Engineering a nanobody against a LamD-like phage protein

An aspartate, set in a loop just past the end of a helix with an arginine nearby on either side, marked the site on the target, a LamD-like protein from Caudoviricetes. The structures and outcomes described here were computed, and experiments might show different effects on binding. Residues are numbered sequentially along each chain, not by an antibody scheme.

Target, possibly a single domain: MRQNNPDTAALLPSRRSSIAATVRAEISRADARQAVVAEHLHISQSALSKRLKGNVRFTAEELVSIAELLGIQPAVLLGDDRASA

Starting nanobody: QVKLQQSGGGLVQPGGSLRLSCAASESILRARIAGWYRQAPGNQRELVATIFGTGFTQYADSVKGRFTISRDNAKNTVYLQMNNLEPGDTAVYYCNLRRYSRGGDKYRYWGQGTQVTVSS

The two are predicted to dock like this:
Amino acid sequence: MRQNNPDTAALLPSRRSSIAATVRAEISRADARQAVVAEHLHISQSALSKRLKGNVRFTAEELVSIAELLGIQPAVLLGDDRASA
Amino acid sequence: QVKLQQSGGGLVQPGGSLRLSCAASESILRARIAGWYRQAPGNQRELVATIFGTGFTQYADSVKGRFTISRDNAKNTVYLQMNNLEPGDTAVYYCNLRRYSRGGDKYRYWGQGTQVTVSS
Repeated sequence: MRQNNPDTAALLPSRRSSIAATVRAEISRADARQAVVAEHLHISQSALSKRLKGNVRFTAEELVSIAELLGIQPAVLLGDDRASA
Repeated sequence: QVKLQQSGGGLVQPGGSLRLSCAASESILRARIAGWYRQAPGNQRELVATIFGTGFTQYADSVKGRFTISRDNAKNTVYLQMNNLEPGDTAVYYCNLRRYSRGGDKYRYWGQGTQVTVSS
């Protein structure tokens, strides 16, 4: 008798979680400080942290602003490898 | 391929100033991010300053207000103006240029390093 593990479903990436992980990766690749990213977005570091953890959704405007700062296409943050520039 | 040539280091007394230069062999207009890093003996290399393609900058807390990063695209050169130097600024300084290629790859190019020594 095999039980389904409901915690496994909770660990599957959601779209919000996947975007957050990609944003974290691109910030890290740029050696950009979270304080500077937060300043660029005009939000607090705490507010940015919630978004990076996937607890709060990035707005489309926020993602475009991050992409502009880092010199990448916004679609890269949505997981589109073909849009990497 | 990008080659980076550094100049401008040396020995200076505390309170003095130096300007580091980092000349790129290709146009830096394609660079997304340029920066300066430093490494003192026995330490890990640390970020000193960054200039992003938008012109936005960041600095390590220890140098903020004393150091200024800038770029001159016409000369393909990135600068680090270092004022009010302290002995703790003694390190080998490296410039770094990042180009982001299509396909998700990220390329980093490093200069050869230049010694800055601040000693009384």

That aspartate, target D31, initially formed salt bridges with binder R98 and R108 and a hydrogen bond with binder Y37. The nanobody's CDR2 loop covered a largely nonpolar patch around target A32, V36 and L69. Each step mutated the best design so far, called the working design, and mutations were carried forward only where stated.

Step 1. With F56I and K106F, the modelled interface improved, and both mutations entered the working design. In CDR2, the smaller I56 still met target H40 and L69 but gave up target V36 and E39. In CDR3, F106 lay against target R29 as the lysine had. Removing a positive charge beside an arginine may have helped, though neither mutation was tested alone.

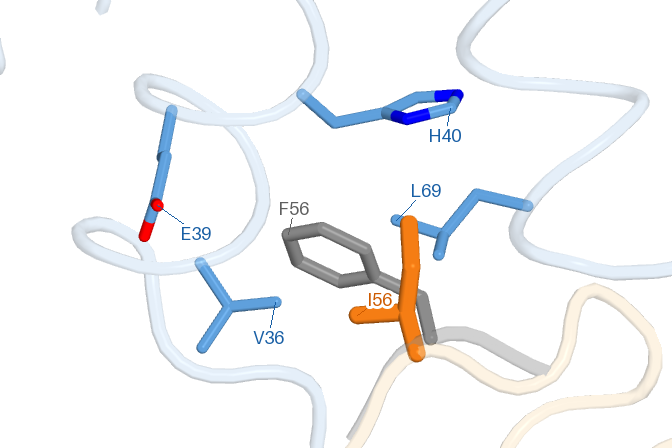
F56I is shown with the old side chain in gray, the new one in orange, and target V36, E39, H40 and L69 in blue. Here and below, any dashes link polar atoms that lie close in one sampled model; the text goes by what most predictions agree on, which may be fewer bonds.

Step 2. R32Y and G103L left the modelled interface about the same. Y32 in CDR1 lost the arginine's contact with target G71, while L103 in CDR3 only grazed target A85. Binder R108 also lost its salt bridge to target D31, which suggested that this pairing was dispensable.

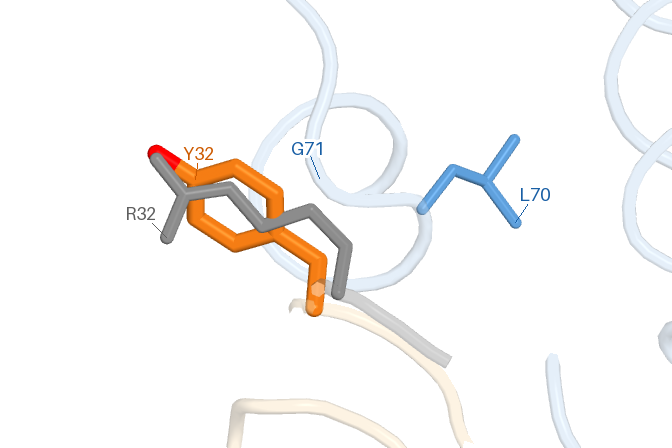
R32Y is shown near target L70 and G71.

Step 3. After F52Y and G104Q, the modelled interface deteriorated sharply. Y52 in CDR2 kept target A32 and L69 and added target V36, while position 104 in CDR3 remained out of contact. The cost of burying a hydroxyl in a nonpolar patch was a plausible cause, although replacing glycine could also have constrained CDR3.

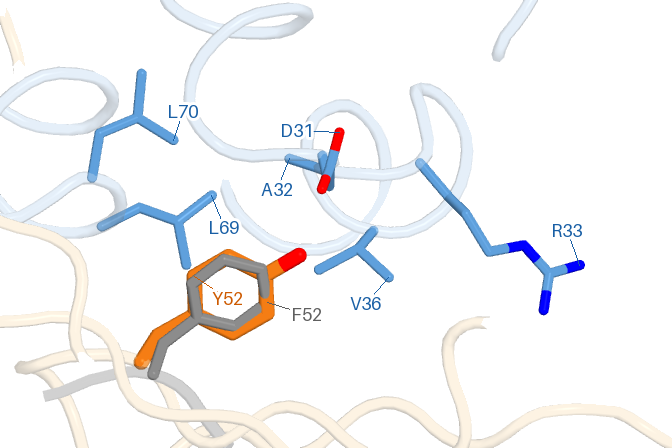
F52Y is shown among target A32, V36, L69 and L70.

Step 4. T54Y, Y100M and R102M came together, and the modelled interface deteriorated. Where T54 in CDR2 had only brushed the surface, tyrosine rested against target H40 and hydrogen-bonded to target E68. In CDR3, M100 retained the contact with target I72, and position 102 stayed clear. The added contacts did not explain the decline; crowding at 54 or loss of the ring at 100 might have.

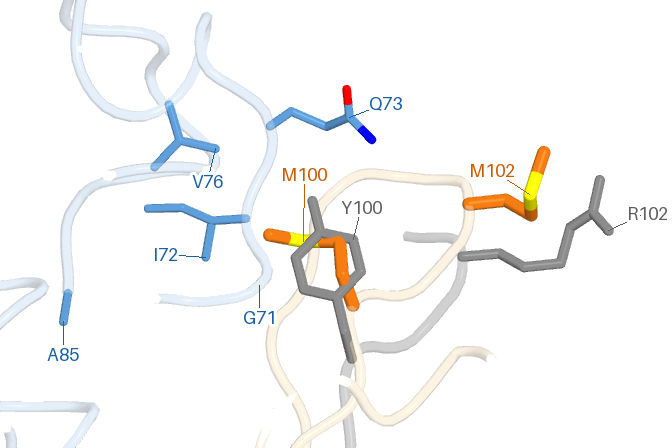
Y100M and R102M are shown with target G71, I72, Q73, V76 and A85.

Step 5. The pair R32E and Q58T made the modelled interface deteriorate greatly. Q58 in CDR2 had hydrogen-bonded to the backbone of target D31 and R33, whereas the shorter threonine touched target V36 instead. Binder E32 lost target G71, and binder D61 lost a salt bridge to target R33. Since losing target G71 had been tolerated in step 2, the lost polar contacts were the likelier cause, though charge reversal at 32 may have contributed.

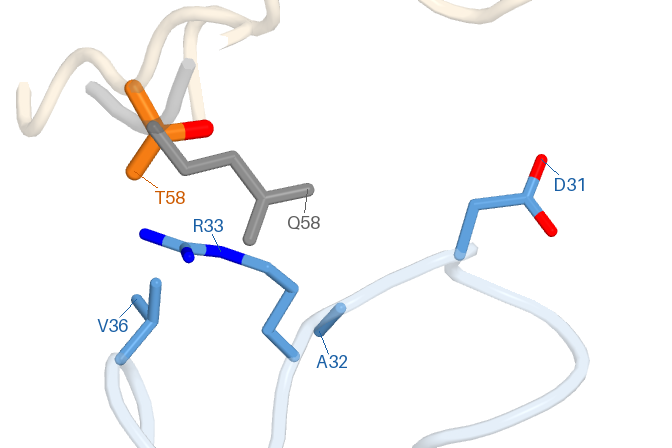
Q58T is shown beside target D31, A32, R33 and V36.

Step 6. When F52V, T54R and R98W were combined, the modelled interface deteriorated severely, and the nanobody could not be placed reliably. Binder F52 had covered target A32 and L69, T54 had skimmed target E68, and R98 had paired with target D31. Shrinking a nonpolar side chain and putting a bulky ring beside an aspartate could each have done harm.

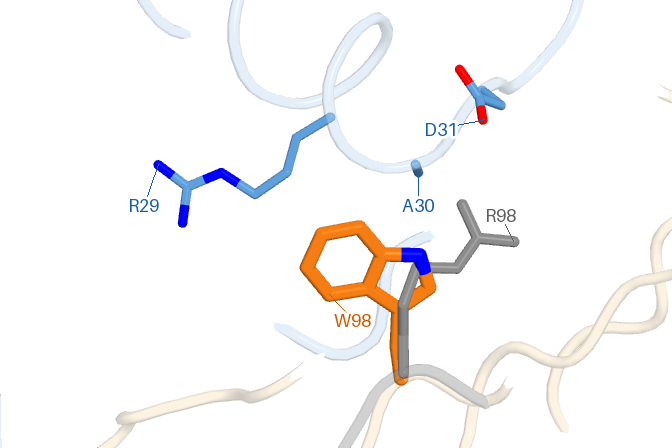
R98W, laid onto the earlier design's pose, is shown with target R29, A30 and D31.

Step 7. Under R98G, F106I and R108H, all in CDR3, the modelled interface deteriorated. Binder G98 lost the arginine's contacts with target A30, and neither it nor H108 formed a salt bridge to target D31. Binder I106 still met target R29, but the nanobody shifted. Leaving the aspartate without its positive partners was a likely reason.

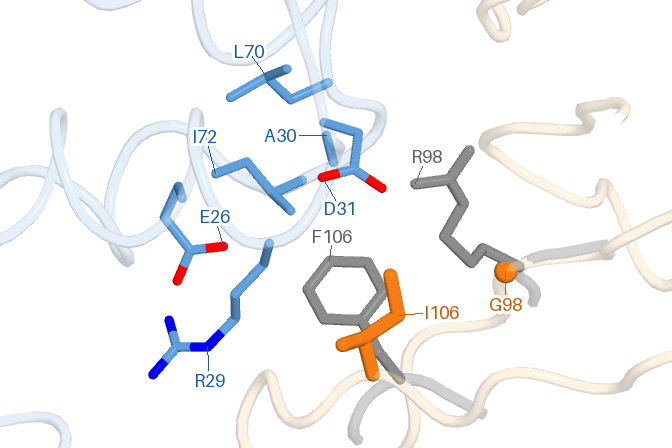
R98G and F106I are shown with target E26, R29, A30 and D31.

Step 8. Y59W and R102L made no appreciable difference to the modelled interface. In CDR2, light contact between Y59 and target R33 became a hydrogen bond from the W59 backbone, an interaction that needs no particular side chain. Binder position 102 again made no lasting contact.

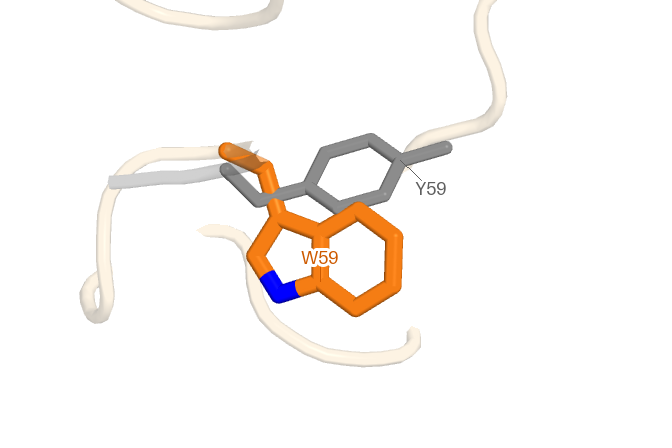
Y59W is shown with no target residue close enough to be drawn.

Step 9. With R98K and G104N, the modelled interface improved, and the working design took both mutations. Binder K98 lay against target R29 and A30, without the arginine's hydrogen bond to the A30 backbone or its salt bridge to target D31. Binder R108 lost its bridge too, while N104 just reached target R29. These contacts gave no clear reason for the gain, though lysine did preserve a positive charge near the aspartate.

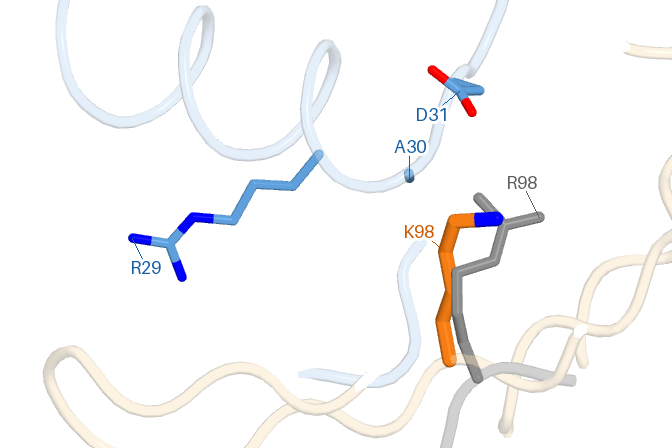
R98K is shown beside target R29, A30 and D31.

Step 10. T54W and R102L caused the modelled interface to deteriorate. Binder W54 met target E68 as threonine had, and binder Y100 even gained hydrogen bonds to target E26 and R29. Because R102L had been tolerated in step 8, suspicion fell on the large ring at 54, a feature shared with step 4.

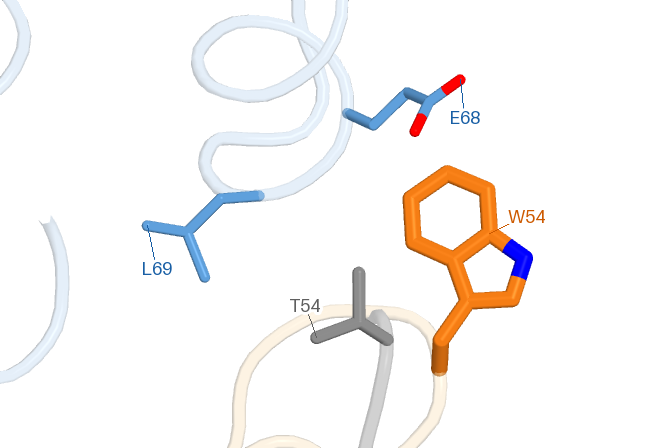
T54W is shown next to target E68 and L69.

Step 11. R30G, A31P and G53A came together; the modelled interface improved, and all were kept. In CDR1, position 30 stayed out of contact, while P31 settled against target G71, which alanine had only skimmed. In CDR2, A53 turned a glancing contact with target L69 into a backbone-to-backbone hydrogen bond. Binder Y100 gained a hydrogen bond to target E26, and binder N104 reached target V76. Proline and alanine restrict the backbone and may have steadied these loops.

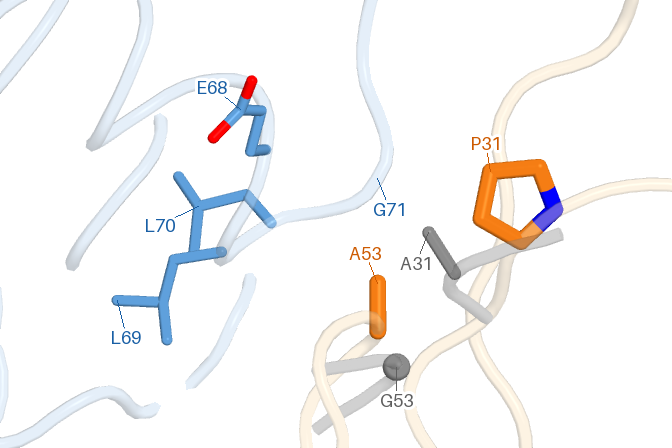
G53A and A31P are shown along target E68, L69, L70 and G71.

Step 12. Following I33W and D105Q, the modelled interface deteriorated sharply. W33 in CDR1 touched target A30 and L70 just as isoleucine had, and position 105 in CDR3 stayed off the target, so the contacts alone offered no explanation. Tryptophan may have been too large for this nonpolar spot.

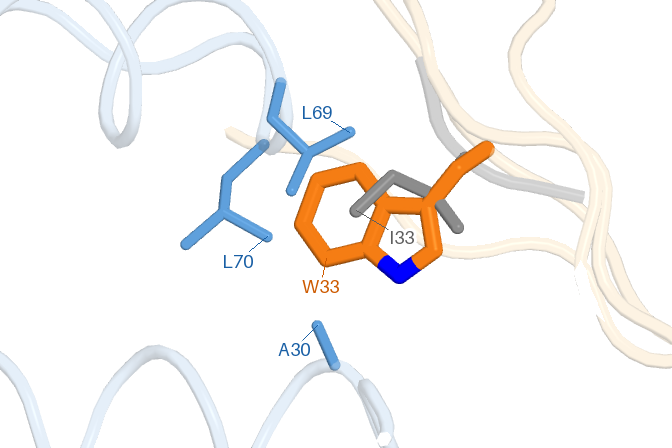
I33W is shown with target A30, L69 and L70.

Step 13. With I56V and R108E, the modelled interface held roughly steady. Binder V56 kept target L69 but no longer reached target H40, and binder E108 lost a faint contact with target R29. A salt bridge from binder K98 to target D31, by then present in the working design, also disappeared without evident net cost.

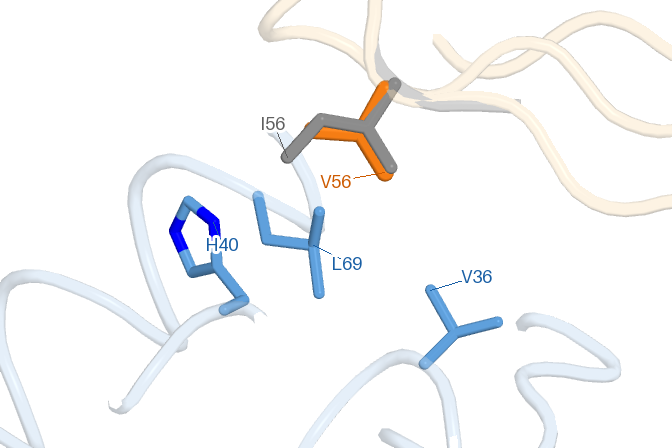
I56V is shown near target V36, H40 and L69.

Step 14. I33R was paired with I56F, and the modelled interface deteriorated drastically, leaving no dependable arrangement of the complex. Binder I33 had rested on target A30 and L70, and binder I56 on target H40 and L69. The starting nanobody had accommodated F56, so a charge forced into the nonpolar contact at 33 was the more probable cause.

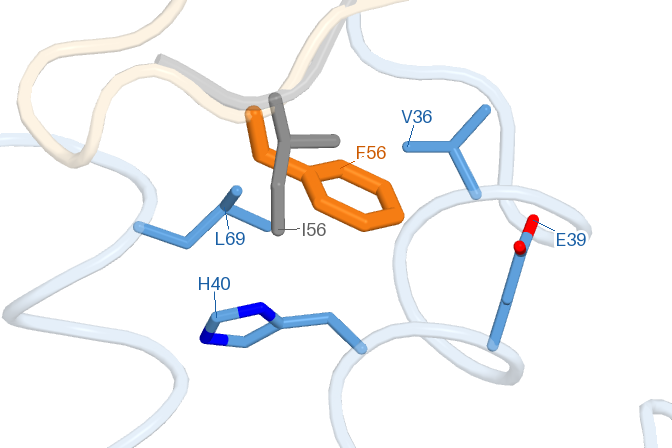
I56F is shown with target V36, E39, H40 and L69.

Step 15. I56V and T57I left the modelled interface essentially unchanged. Valine again retained target L69 and released target H40, while its CDR2 neighbor at 57 made no stable contact before or after. As in step 13, reaching the histidine appeared optional.

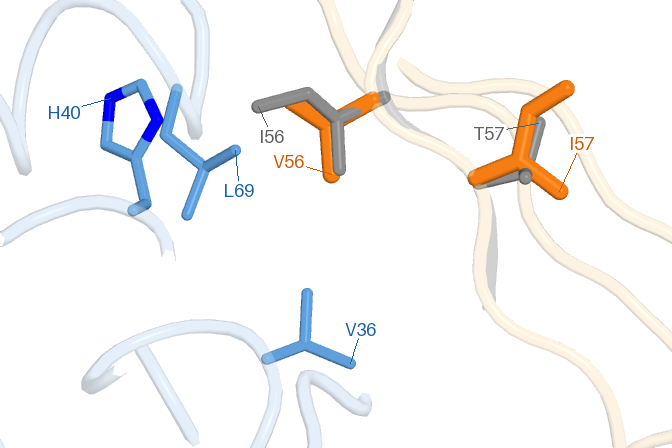
I56V and T57I are shown near target V36, H40 and L69.

Step 16. After F52G and F106L, the modelled interface deteriorated severely, and the nanobody's position became uncertain. Binder F52 had spanned target A32, L69 and L70, and binder F106 had lain against target R29. Leucine preserves some nonpolar bulk whereas glycine preserves none, making the change at 52 the stronger suspect.

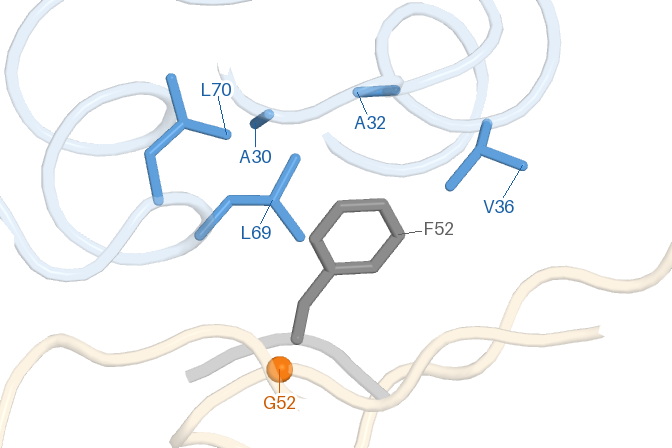
F52G, laid onto the earlier design's pose, is shown with target A30, A32, V36, L69 and L70.

Step 17. When I33L and Y100Q were introduced, the modelled interface deteriorated. Binder L33 retained target A30 and L70. Binder Q100 kept target I72 but exchanged tyrosine's hydrogen bonds to target E26 and R29 for bonding to the backbone of target Q73. Binder P31 also left target G71, and binder K98 lost its bridge to target D31. Either the missing ring or leucine's different branching could have loosened the fit.

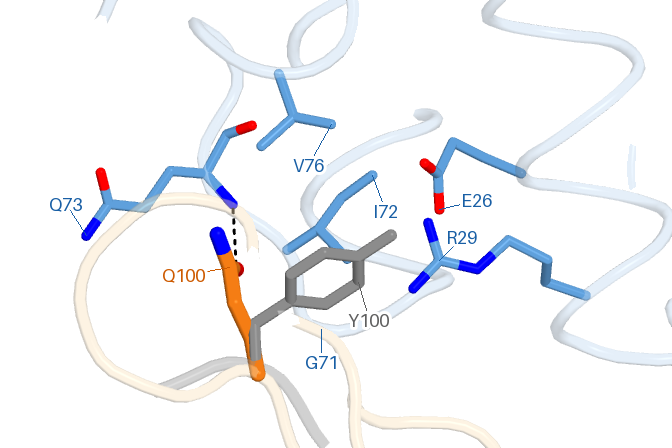
Y100Q is shown among target E26, R29, I72 and Q73.

Step 18. F52D and Y100I made the modelled interface deteriorate greatly, with no reliable placement of the nanobody. Aspartate brought a charge to where binder F52 had covered target A32, L69 and L70. Isoleucine lacked the hydroxyl that suited binder Y100 to target E26 and R29. Both mutations may have contributed.

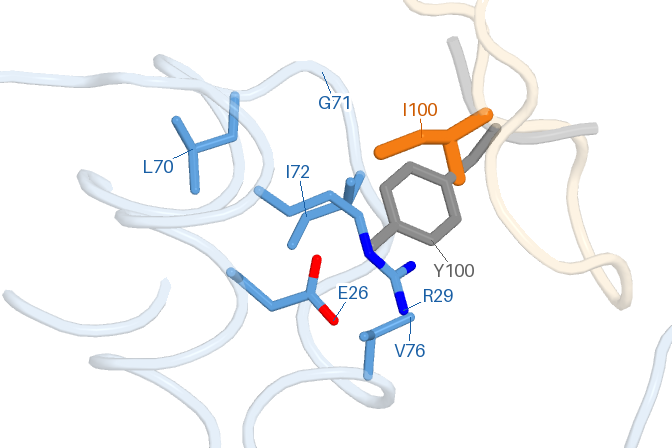
Y100I, laid onto the earlier design's pose, is shown with target E26, R29, L70 and I72.

Step 19. With I56N and N104W, the modelled interface stayed much as it was. Binder N56 kept target L69 and lost target H40, which binder T54 picked up. Binder W104 added target R82 to the existing contact with target V76, and binder K64 no longer sat near the like charge of target R33. These effects may have been small or may have offset one another.

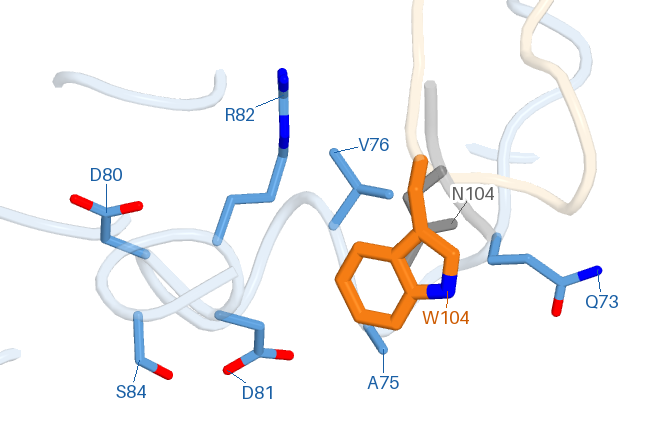
N104W is shown near target Q73, V76, R82 and S84.

The best design overall was the working design from step 11, carrying R30G, A31P, G53A, F56I, R98K, G104N and K106F. Its modelled interface had improved greatly over the start and was predicted with confidence.

Final nanobody: QVKLQQSGGGLVQPGGSLRLSCAASESILGPRIAGWYRQAPGNQRELVATIFATGITQYADSVKGRFTISRDNAKNTVYLQMNNLEPGDTAVYYCNLKRYSRGNDFYRYWGQGTQVTVSS

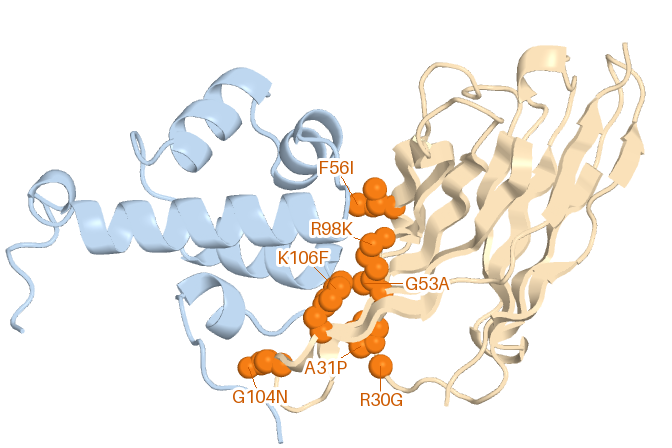
The whole final complex is shown with the target in pale blue, the binder in pale orange, and side chains that differ from the start as orange spheres.

Against this target, the predictions favored a closely fitted nonpolar core, with binder I33 on target A30 and L70 and binder F52 on target A32, L69 and L70. Around it, they favored a glutamine at binder 58 long enough to reach the target's loop backbone, and a tyrosine at binder 100 that could cover target I72 while hydrogen-bonding to target E26 and R29. Target D31 was met by binder Y37 and a positive K98, although no individual salt bridge to it appeared essential. Binder P31, A53 and F106 accompanied gains, but mutations always came in groups, so credit to any one residue remained an inference.

Binder positions 56, 57, 59, 102, 103 and 108 tolerated some variation. The predictions argued against added bulk or charge at 33, a smaller or more polar side chain at 52, large rings at 54, a shorter side chain at 58, replacing the tyrosine at 100, and stripping away the positive charge that faced target D31.